# Minibinder mutations against a bacterial YdhG-like domain-containing protein

Target sequence: MTAKRAPNSATASKNITKRIQELGDWRGETLAWVRQVIHDADPEIQEEWKWMGTPVWSHDGGVCTGESYKQVVKLTFFRGASLQDPRKLFNSSLEGNTRRAIDIRAGEKLNEAAFKKLIRAAVAANSAATRASTSGGRSGRRSPT

Starting binder: MAEELFERLKGMSPEELRAFVDEAMELYREAAAARGNEEKVAEFFVFMELMLDRLLFIKEEDGQPPGNPDYQEVLEFMIRYFLRSLEEARQ

The two are predicted to dock like this:
Amino acid sequence: MTAKRAPNSATASKNITKRIQELGDWRGETLAWVRQVIHDADPEIQEEWKWMGTPVWSHDGGVCTGESYKQVVKLTFFRGASLQDPRKLFNSSLEGNTRRAIDIRAGEKLNEAAFKKLIRAAVAANSAATRASTSGGRSGRRSPT
Amino acid sequence: MAEELFERLKGMSPEELRAFVDEAMELYREAAAARGNEEKVAEFFVFMELMLDRLLFIKEEDGQPPGNPDYQEVLEFMIRYFLRSLEEARQ
Repeated sequence: MTAKRAPNSATASKNITKRIQELGDWRGETLAWVRQVIHDADPEIQEEWKWMGTPVWSHDGGVCTGESYKQVVKLTFFRGASLQDPRKLFNSSLEGNTRRAIDIRAGEKLNEAAFKKLIRAAVAANSAATRASTSGGRSGRRSPT
Repeated sequence: MAEELFERLKGMSPEELRAFVDEAMELYREAAAARGNEEKVAEFFVFMELMLDRLLFIKEEDGQPPGNPDYQEVLEFMIRYFLRSLEEARQ
């Protein structure tokens, strides 16, 4: 398997680590846990640092963000509207056209097994979309930038 | 053009900002669809919606941790990203 490393991915990981350390409270602990569980669900996940300092996890496209606010850690799933969510982890951005989000507040715990399943479903949705795009017989190739 | 758009948007209500974001997404979708770039549309939609969420969180004083951009910086970033993306989609 030859997954291409996105530009600045090593820098993105350093920035995410720094953000976790600088938060210095339950939000940093929450982001660290989220990061580890995402990696456990998908060891090939890539880390990005986008859009004015936003952690992003991607595999064949965006999977989710890891946003930190004063009272919430927010995980926005790029394709959340199209994912099955039987454990109702999505609790925010419920009106989004494509996205859904998980708002995590102090003292709240996310069901780890359900979250891993959600991550894997998001990756599978990305991979299915990529296969449909390439199997259409088009000659063009997307360049990583 | 970016300065004119910034002046128009900086005083907008949440409802007016939502309407602008919806219009921007439709303009981008149309331009990108003409060139078969539907994958970029999904990312652009998430970007625009995320920027709107940030503007609204800051307005409600549930802003970002220290060292994060303020309302004006987020608005300027969103506008520049939108204009650049739209220009690229039309080329």

The structures and binding effects described here are computed predictions, and none has been measured.

## Trial 1: A42P

A42P, early in binder helix 3, scores above the starting design and becomes the template, the best design so far, on which further mutations are made. Alanine has no consistent contact here, whereas proline rests against the target's loop residues F78, R79 and T98. Its ring probably supplies a compact nonpolar surface, at a point near the helix start where proline is relatively easy to accommodate.

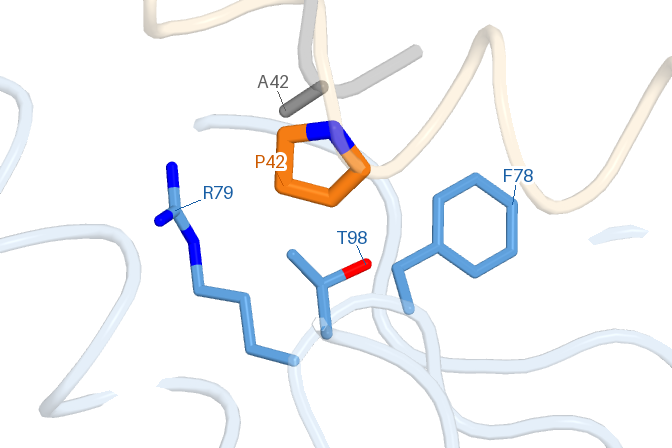
A42P beside target F78, R79 and T98, with the old side chain in gray, the new one in orange and target residues in blue. Dashes in these pictures mark polar contacts in a single prediction; the text goes by what most predictions agree on, which may be fewer bonds.

## Trial 2: E73Q

E73Q in helix 4 scores below the template and is dropped. Glutamine keeps the size of glutamate without its charge, and both only graze target M52. Elsewhere, binder P42 loses contact with target R79, and binder R54 loses a hydrogen bond to the backbone of target M52. These losses may matter, though their link to the mutation is unclear.

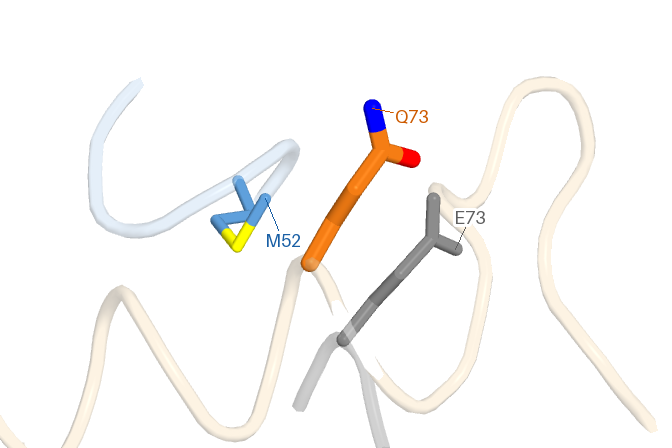
E73Q with target M52.

## Trial 3: P69K

With P69K in helix 4, the design scores far below the template, so proline stays. Proline lies against target M52, while the flexible, charged lysine finds no lasting partner. The binder shifts on the target, and its P42 comes away from target F78, R79 and T98. New salt bridges, from binder D53 to target R99 and binder D62 to target K70, evidently do not compensate. The rigid proline may help hold the binder in position.

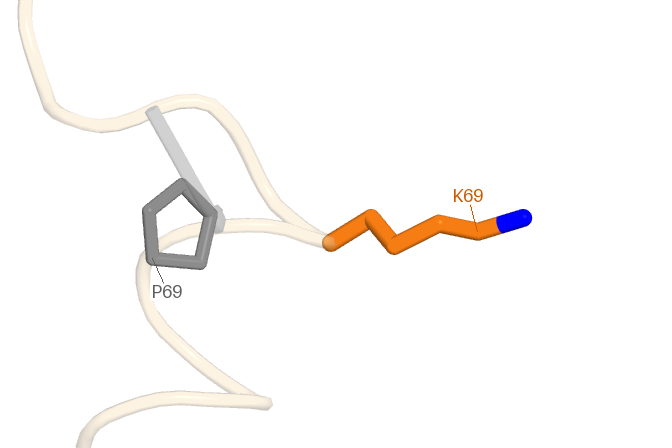
P69K, with the old binder laid onto the new pose and no target residue near enough to draw.

## Trial 4: E73V

E73V scores below the template and is discarded. Valine makes this helix 4 position nonpolar, yet it brushes target M52 as lightly as glutamate does. The contacts do not explain the drop, although valine's low helix propensity could contribute.

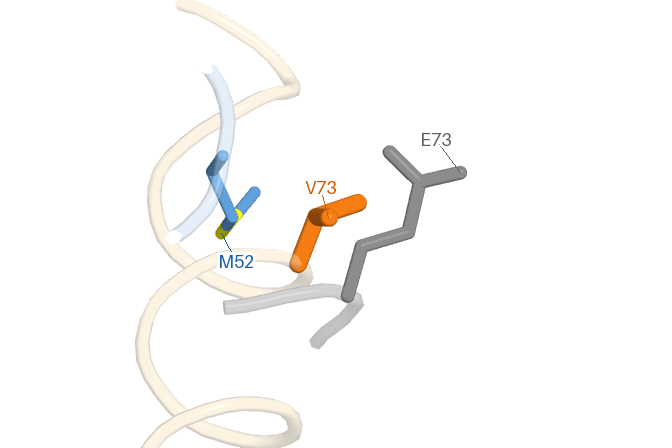
E73V with target M52.

## Trial 5: E43Y + F47Y

The helix 3 pair E43Y + F47Y scores far below the template, and neither is kept. Binder Y43 still lies against target W51 and F78, but cannot form the glutamate's salt bridge with target K50. Binder Y47 retains the contact with target W51 while adding a hydroxyl to a largely nonpolar patch. Binder F77 also loses target W51, and binder M51 gains target M52. The missing salt bridge and disturbed packing are both plausible causes, and the two mutations cannot be judged separately.

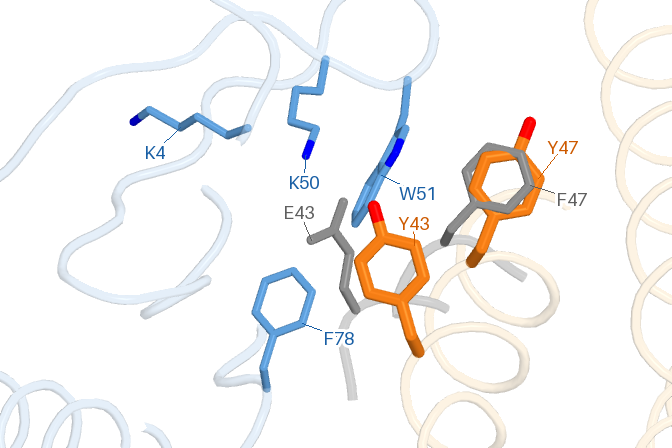
E43Y + F47Y with target K4, K50, W51 and F78.

## Trial 6: D53N

D53N, in the middle of helix 3, scores above the template and replaces it. The aspartate sits near target E67, putting negative charges side by side. Asparagine is similar in shape but neutral, and makes only faint contact with target E67, Y69 and K74. The gain therefore seems to come from relieving repulsion.

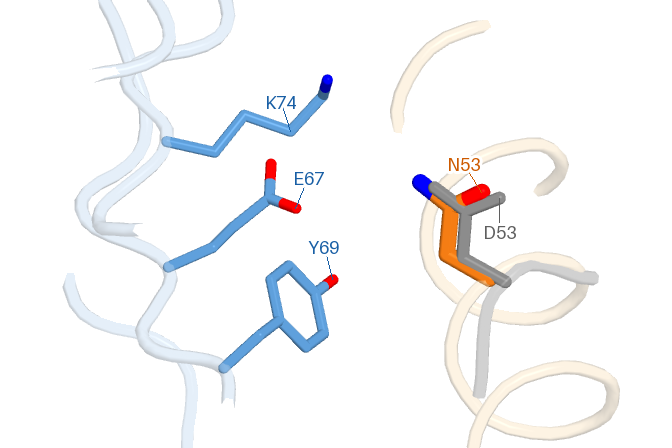
D53N with target E67, Y69 and K74.

## Trial 7: M51F

M51F in helix 3 scores level with the template and is not adopted. The binder's methionine only skims target W51, whereas phenylalanine settles against both W51 and M52. An aromatic ring suits this nonpolar loop, but the added contact brings no predicted benefit.

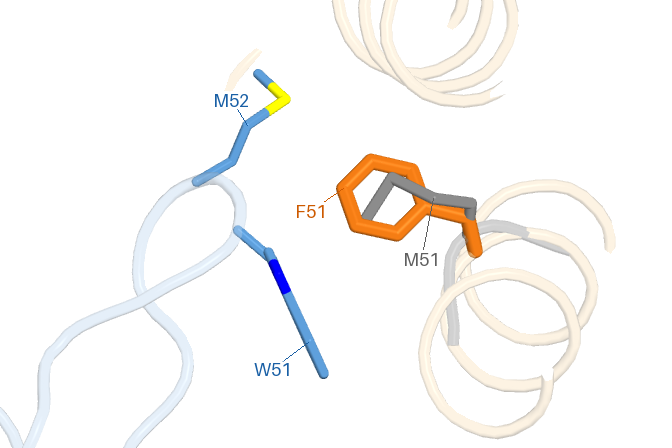
M51F with target W51 and M52.

## Trial 8: E39Y + P66G

Together, E39Y + P66G score about the same as the template, which stays unchanged. At the start of helix 3, binder E39 hydrogen-bonds to target S133; tyrosine instead leans on S133 and bonds to target R79 through its own backbone. In the loop after that helix, glycine gives up the proline's slight contact with target L23 and S68. Binder E61 gains a salt bridge with target K70, while binder P69 leaves target M52. Gains and losses may cancel.

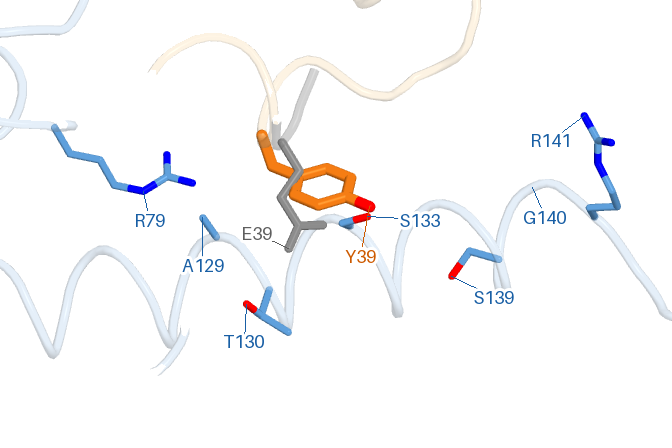
E39Y with target R79, S133 and nearby residues.

## Trial 9: E39D

E39D scores on a par with the template and is set aside. The shorter acid loses the hydrogen bond to target S133, and its backbone bonds to target R79. Binder P69 again loses target M52. Since aspartate and tyrosine both make the backbone bond, this end of helix 3 seems to ask little of its side chain.

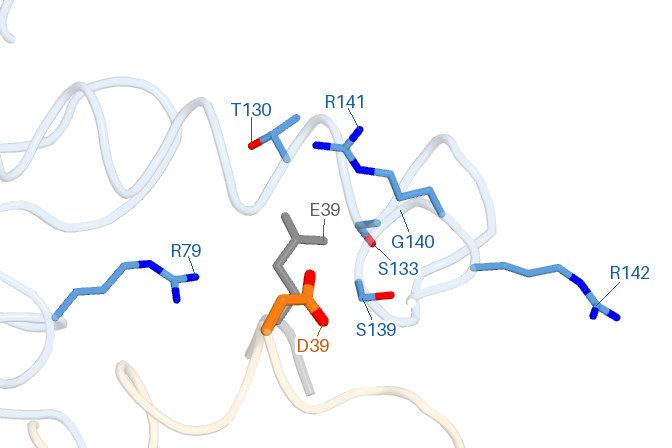
E39D with target R79, S133 and their neighbors.

## Trial 10: N53Y + P66N

N53Y + P66N scores neither above nor below the template, so it is not carried forward. Tyrosine in helix 3 turns the asparagine's faint contacts into packing against target Y69, while N66 in the binder loop has no regular partner. Tyrosine is also uncharged, which fits the idea that binder position 53 mainly needs to avoid a negative charge, though the paired mutation limits that inference.

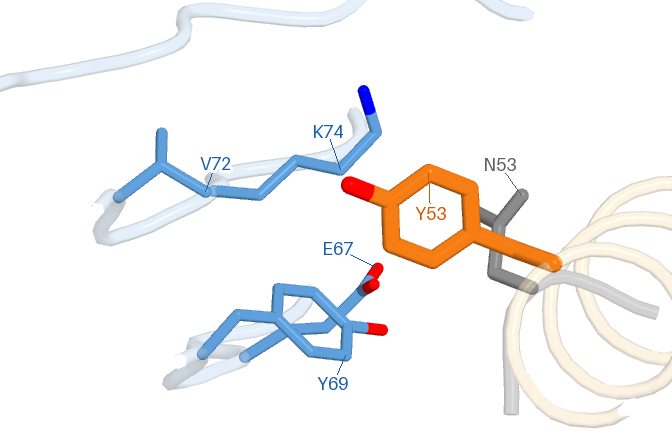
N53Y with target E67, Y69, V72 and K74.

## Trial 11: L50V

L50V in helix 3 scores above the template and takes its place. Leucine contacts T54 and E67 on the target's strands; valine keeps both and adds target W51. One helical turn away, binder N53 now hydrogen-bonds to target E67 and lies against target Y69. The shorter side chain probably lets the helix sit more snugly on this surface.

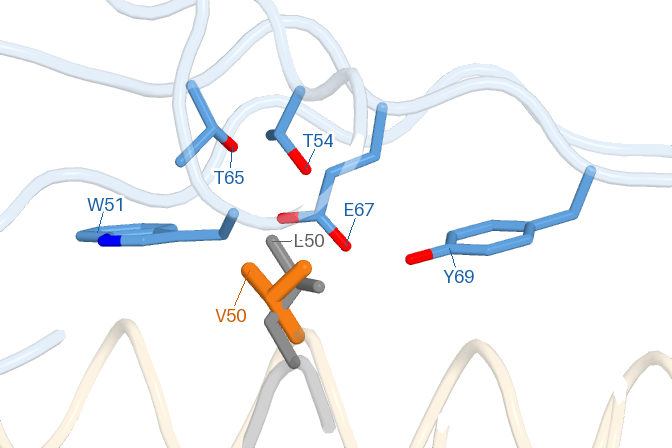
L50V with target W51, T54, T65, E67 and Y69.

## Trial 12: R18K

For R18K in helix 2, the design scores much like the template, and arginine stays. Binder R18 places a positive charge near target R99. Lysine has no persistent target contact, and binder E49 gains a hydrogen bond to target S93. The lack of improvement suggests that any repulsion from the arginine is minor.

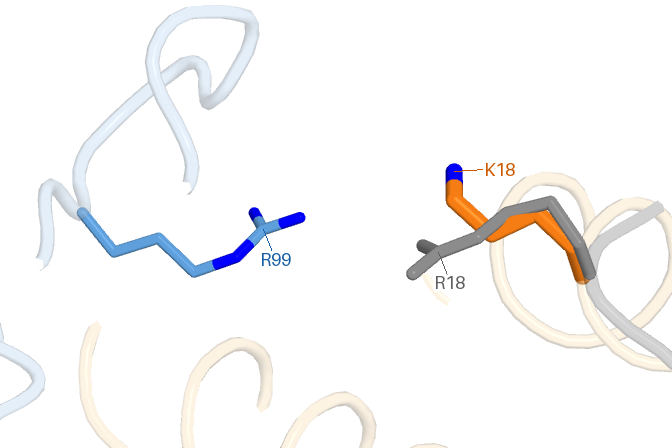
R18K with target R99.

## Trial 13: R54P

R54P in helix 3 scores below the template and is rejected. The binder's arginine donates hydrogen bonds to the backbone of target W51 and M52. Proline touches target Y69 but has no donor to replace them. It also tends to distort the middle of a helix, so both lost bonds and strain may contribute.

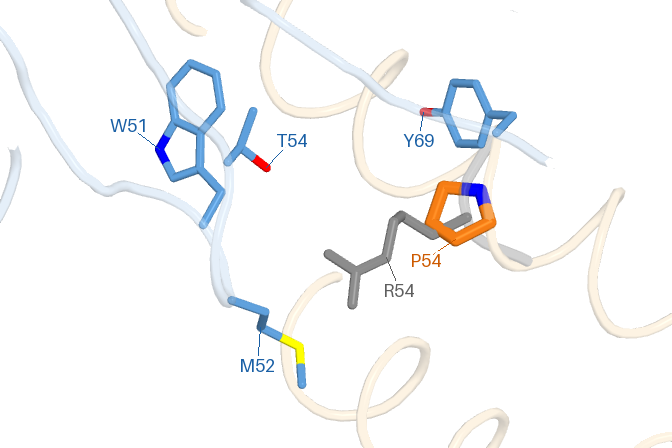
R54P with target W51, M52, T54 and Y69.

## Trial 14: F57L

F57L, late in helix 3, scores roughly even with the template and is not retained. Phenylalanine rests on target Y69 and K70, while the smaller leucine only just reaches Y69. Binder N53 loses its bond to target E67, and binder P42 regains target R79. An aromatic ring appears dispensable here.

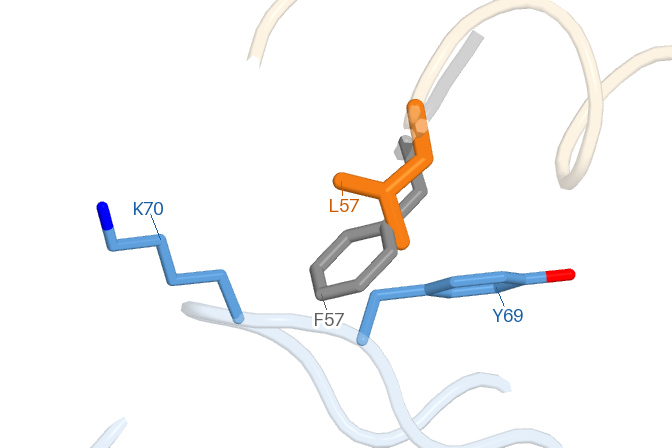
F57L with target Y69 and K70.

## Trial 15: E61D

The E61D design scores close to the template, which is kept. At the end of helix 3, glutamate forms a salt bridge with target K70, but the shorter aspartate hardly reaches it. Binder P42 picks up target R79. The bridge may be worth little, as is common for charge pairs at the edge of an interface.

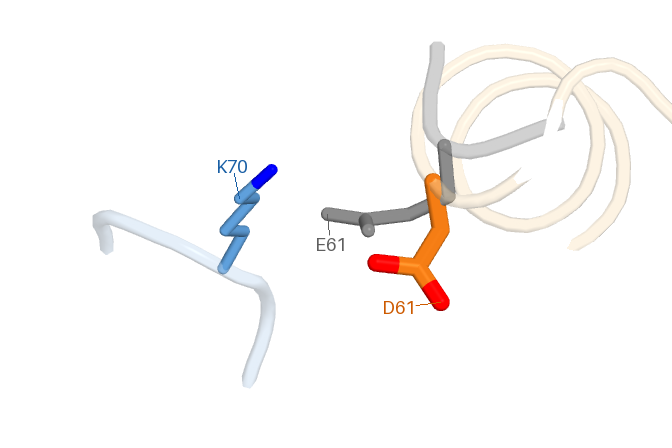
E61D with target K70.

## Trial 16: F77Y

F77Y in helix 4 scores no differently from the template and is left out. Both rings lie against target W51 and M52, and binder P42 again gains target R79. The shared aromatic surface probably does the work, with the hydroxyl tolerated but unrewarded.

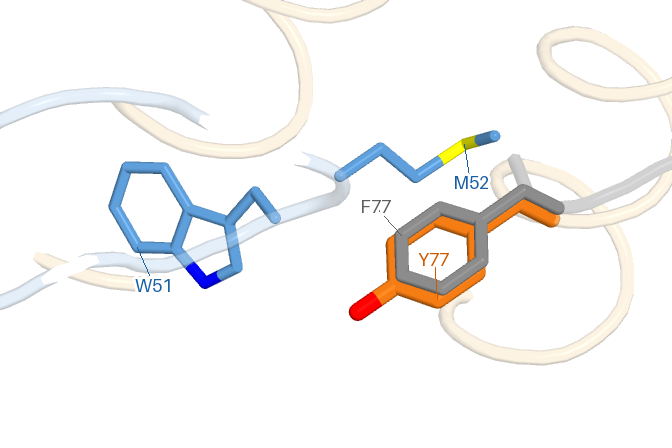
F77Y with target W51 and M52.

## Trial 17: F57E + D70R

F57E + D70R scores above the template, and both mutations are carried forward. In helix 3, glutamate keeps the contact with target Y69 and replaces packing on target K70 with a hydrogen bond to its backbone. Binder position 70, in helix 4, has no stable target contact as either aspartate or arginine, though nearby binder E73 now packs against target M52. The new bond could help, as could an indirect effect of the charge reversal; neither mutation is tested alone.

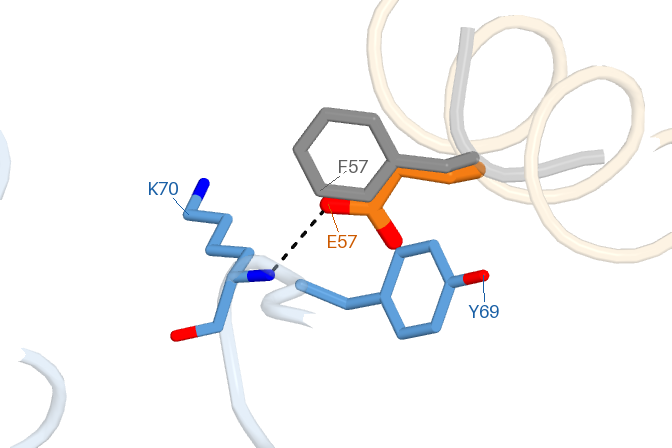
F57E with target Y69 and K70.

## Trial 18: E73A

E73A scores about equal to the template, so glutamate remains. Alanine reduces this helix 4 residue's packing on target M52 to a light touch. Glutamine and valine both did worse on an earlier template, but this result argues against a strict need for negative charge. The contacts leave the difference unexplained.

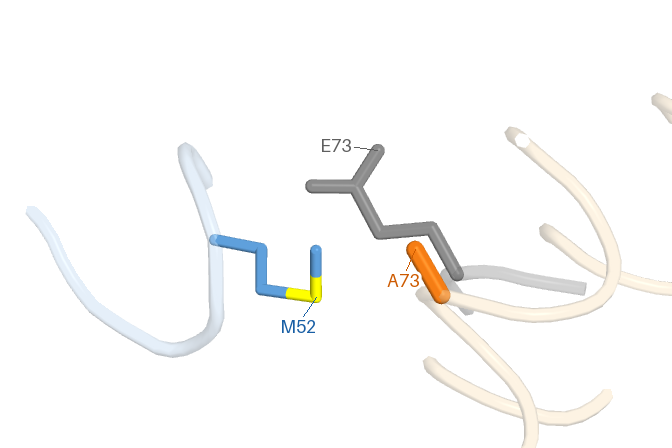
E73A with target M52.

## Trial 19: R18Y + F45Y

R18Y + F45Y scores in line with the template and is not taken up. Tyrosine in helix 2 removes the positive charge near target R99 without finding a partner. In helix 3, binder Y45 skims target T98 and R99 as phenylalanine does, and also N97. Binder P42 gains target T98, binder V46 gains target R99, and binder E49 bonds to target S93, while binder N53 loses its bond to target E67. These changes yield no net predicted gain.

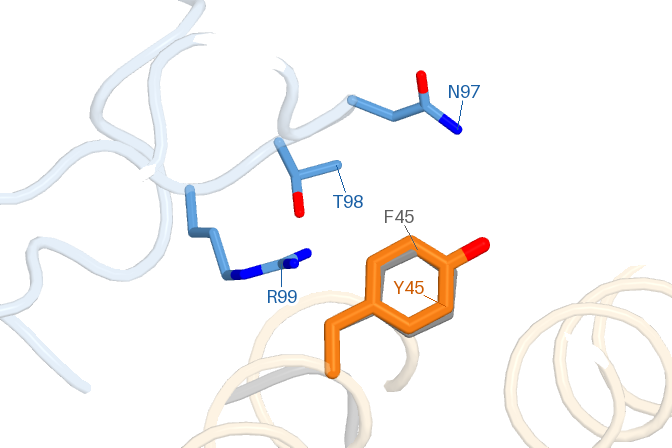
F45Y with target N97, T98 and R99.

## The resulting design

The best design comes from trial 17 and carries A42P + L50V + D53N + F57E + D70R. It scores far above the starting binder, and its interface is predicted with confidence.

Final binder: MAEELFERLKGMSPEELRAFVDEAMELYREAAAARGNEEKVPEFFVFMEVMLNRLLEIKEEDGQPPGNPRYQEVLEFMIRYFLRSLEEARQ

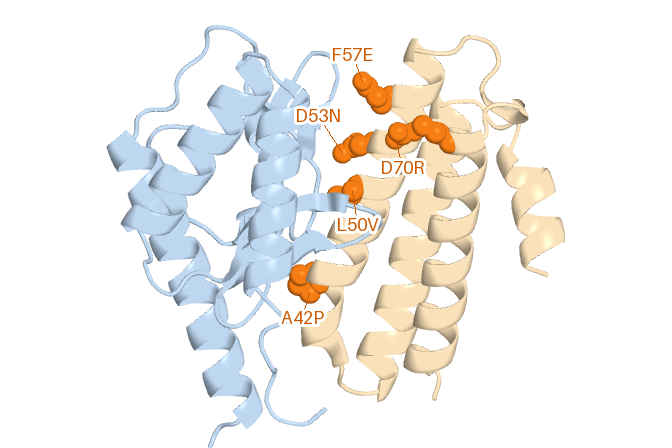
The final complex, with the target in pale blue, the binder in pale orange and side chains that differ from the start as orange spheres.

## What the predictions favor

The predictions favor nonpolar cover for the target's W51 and M52 loop, supplied by binder V46, F47, V50 and M51 in helix 3 and V74 and F77 in helix 4. Compact side chains suit two places: proline at binder position 42, against target F78, and valine at 50, against target W51 and E67. Extra aromatic bulk at binder position 51 adds nothing, and either phenylalanine or tyrosine serves at 77.

Around this patch, the modelled interface pairs binder E43 with target K50 and binder E49 with target R99. Binder R54 provides a long hydrogen-bond donor for the backbone of target W51, M52 and G53 and for target T54. Binder position 53 is best left neutral beside target E67, and binder E57, favored together with R70, meets target Y69 and the backbone of K70.

The changes to avoid in the binder are lysine in place of P69, proline at 54, tyrosines at 43 and 47 together, a return to aspartate at 53 and, for less clear reasons, glutamine or valine at 73. The substitutions tried at binder positions 18, 39, 45, 61 and 66 make little difference to predicted binding.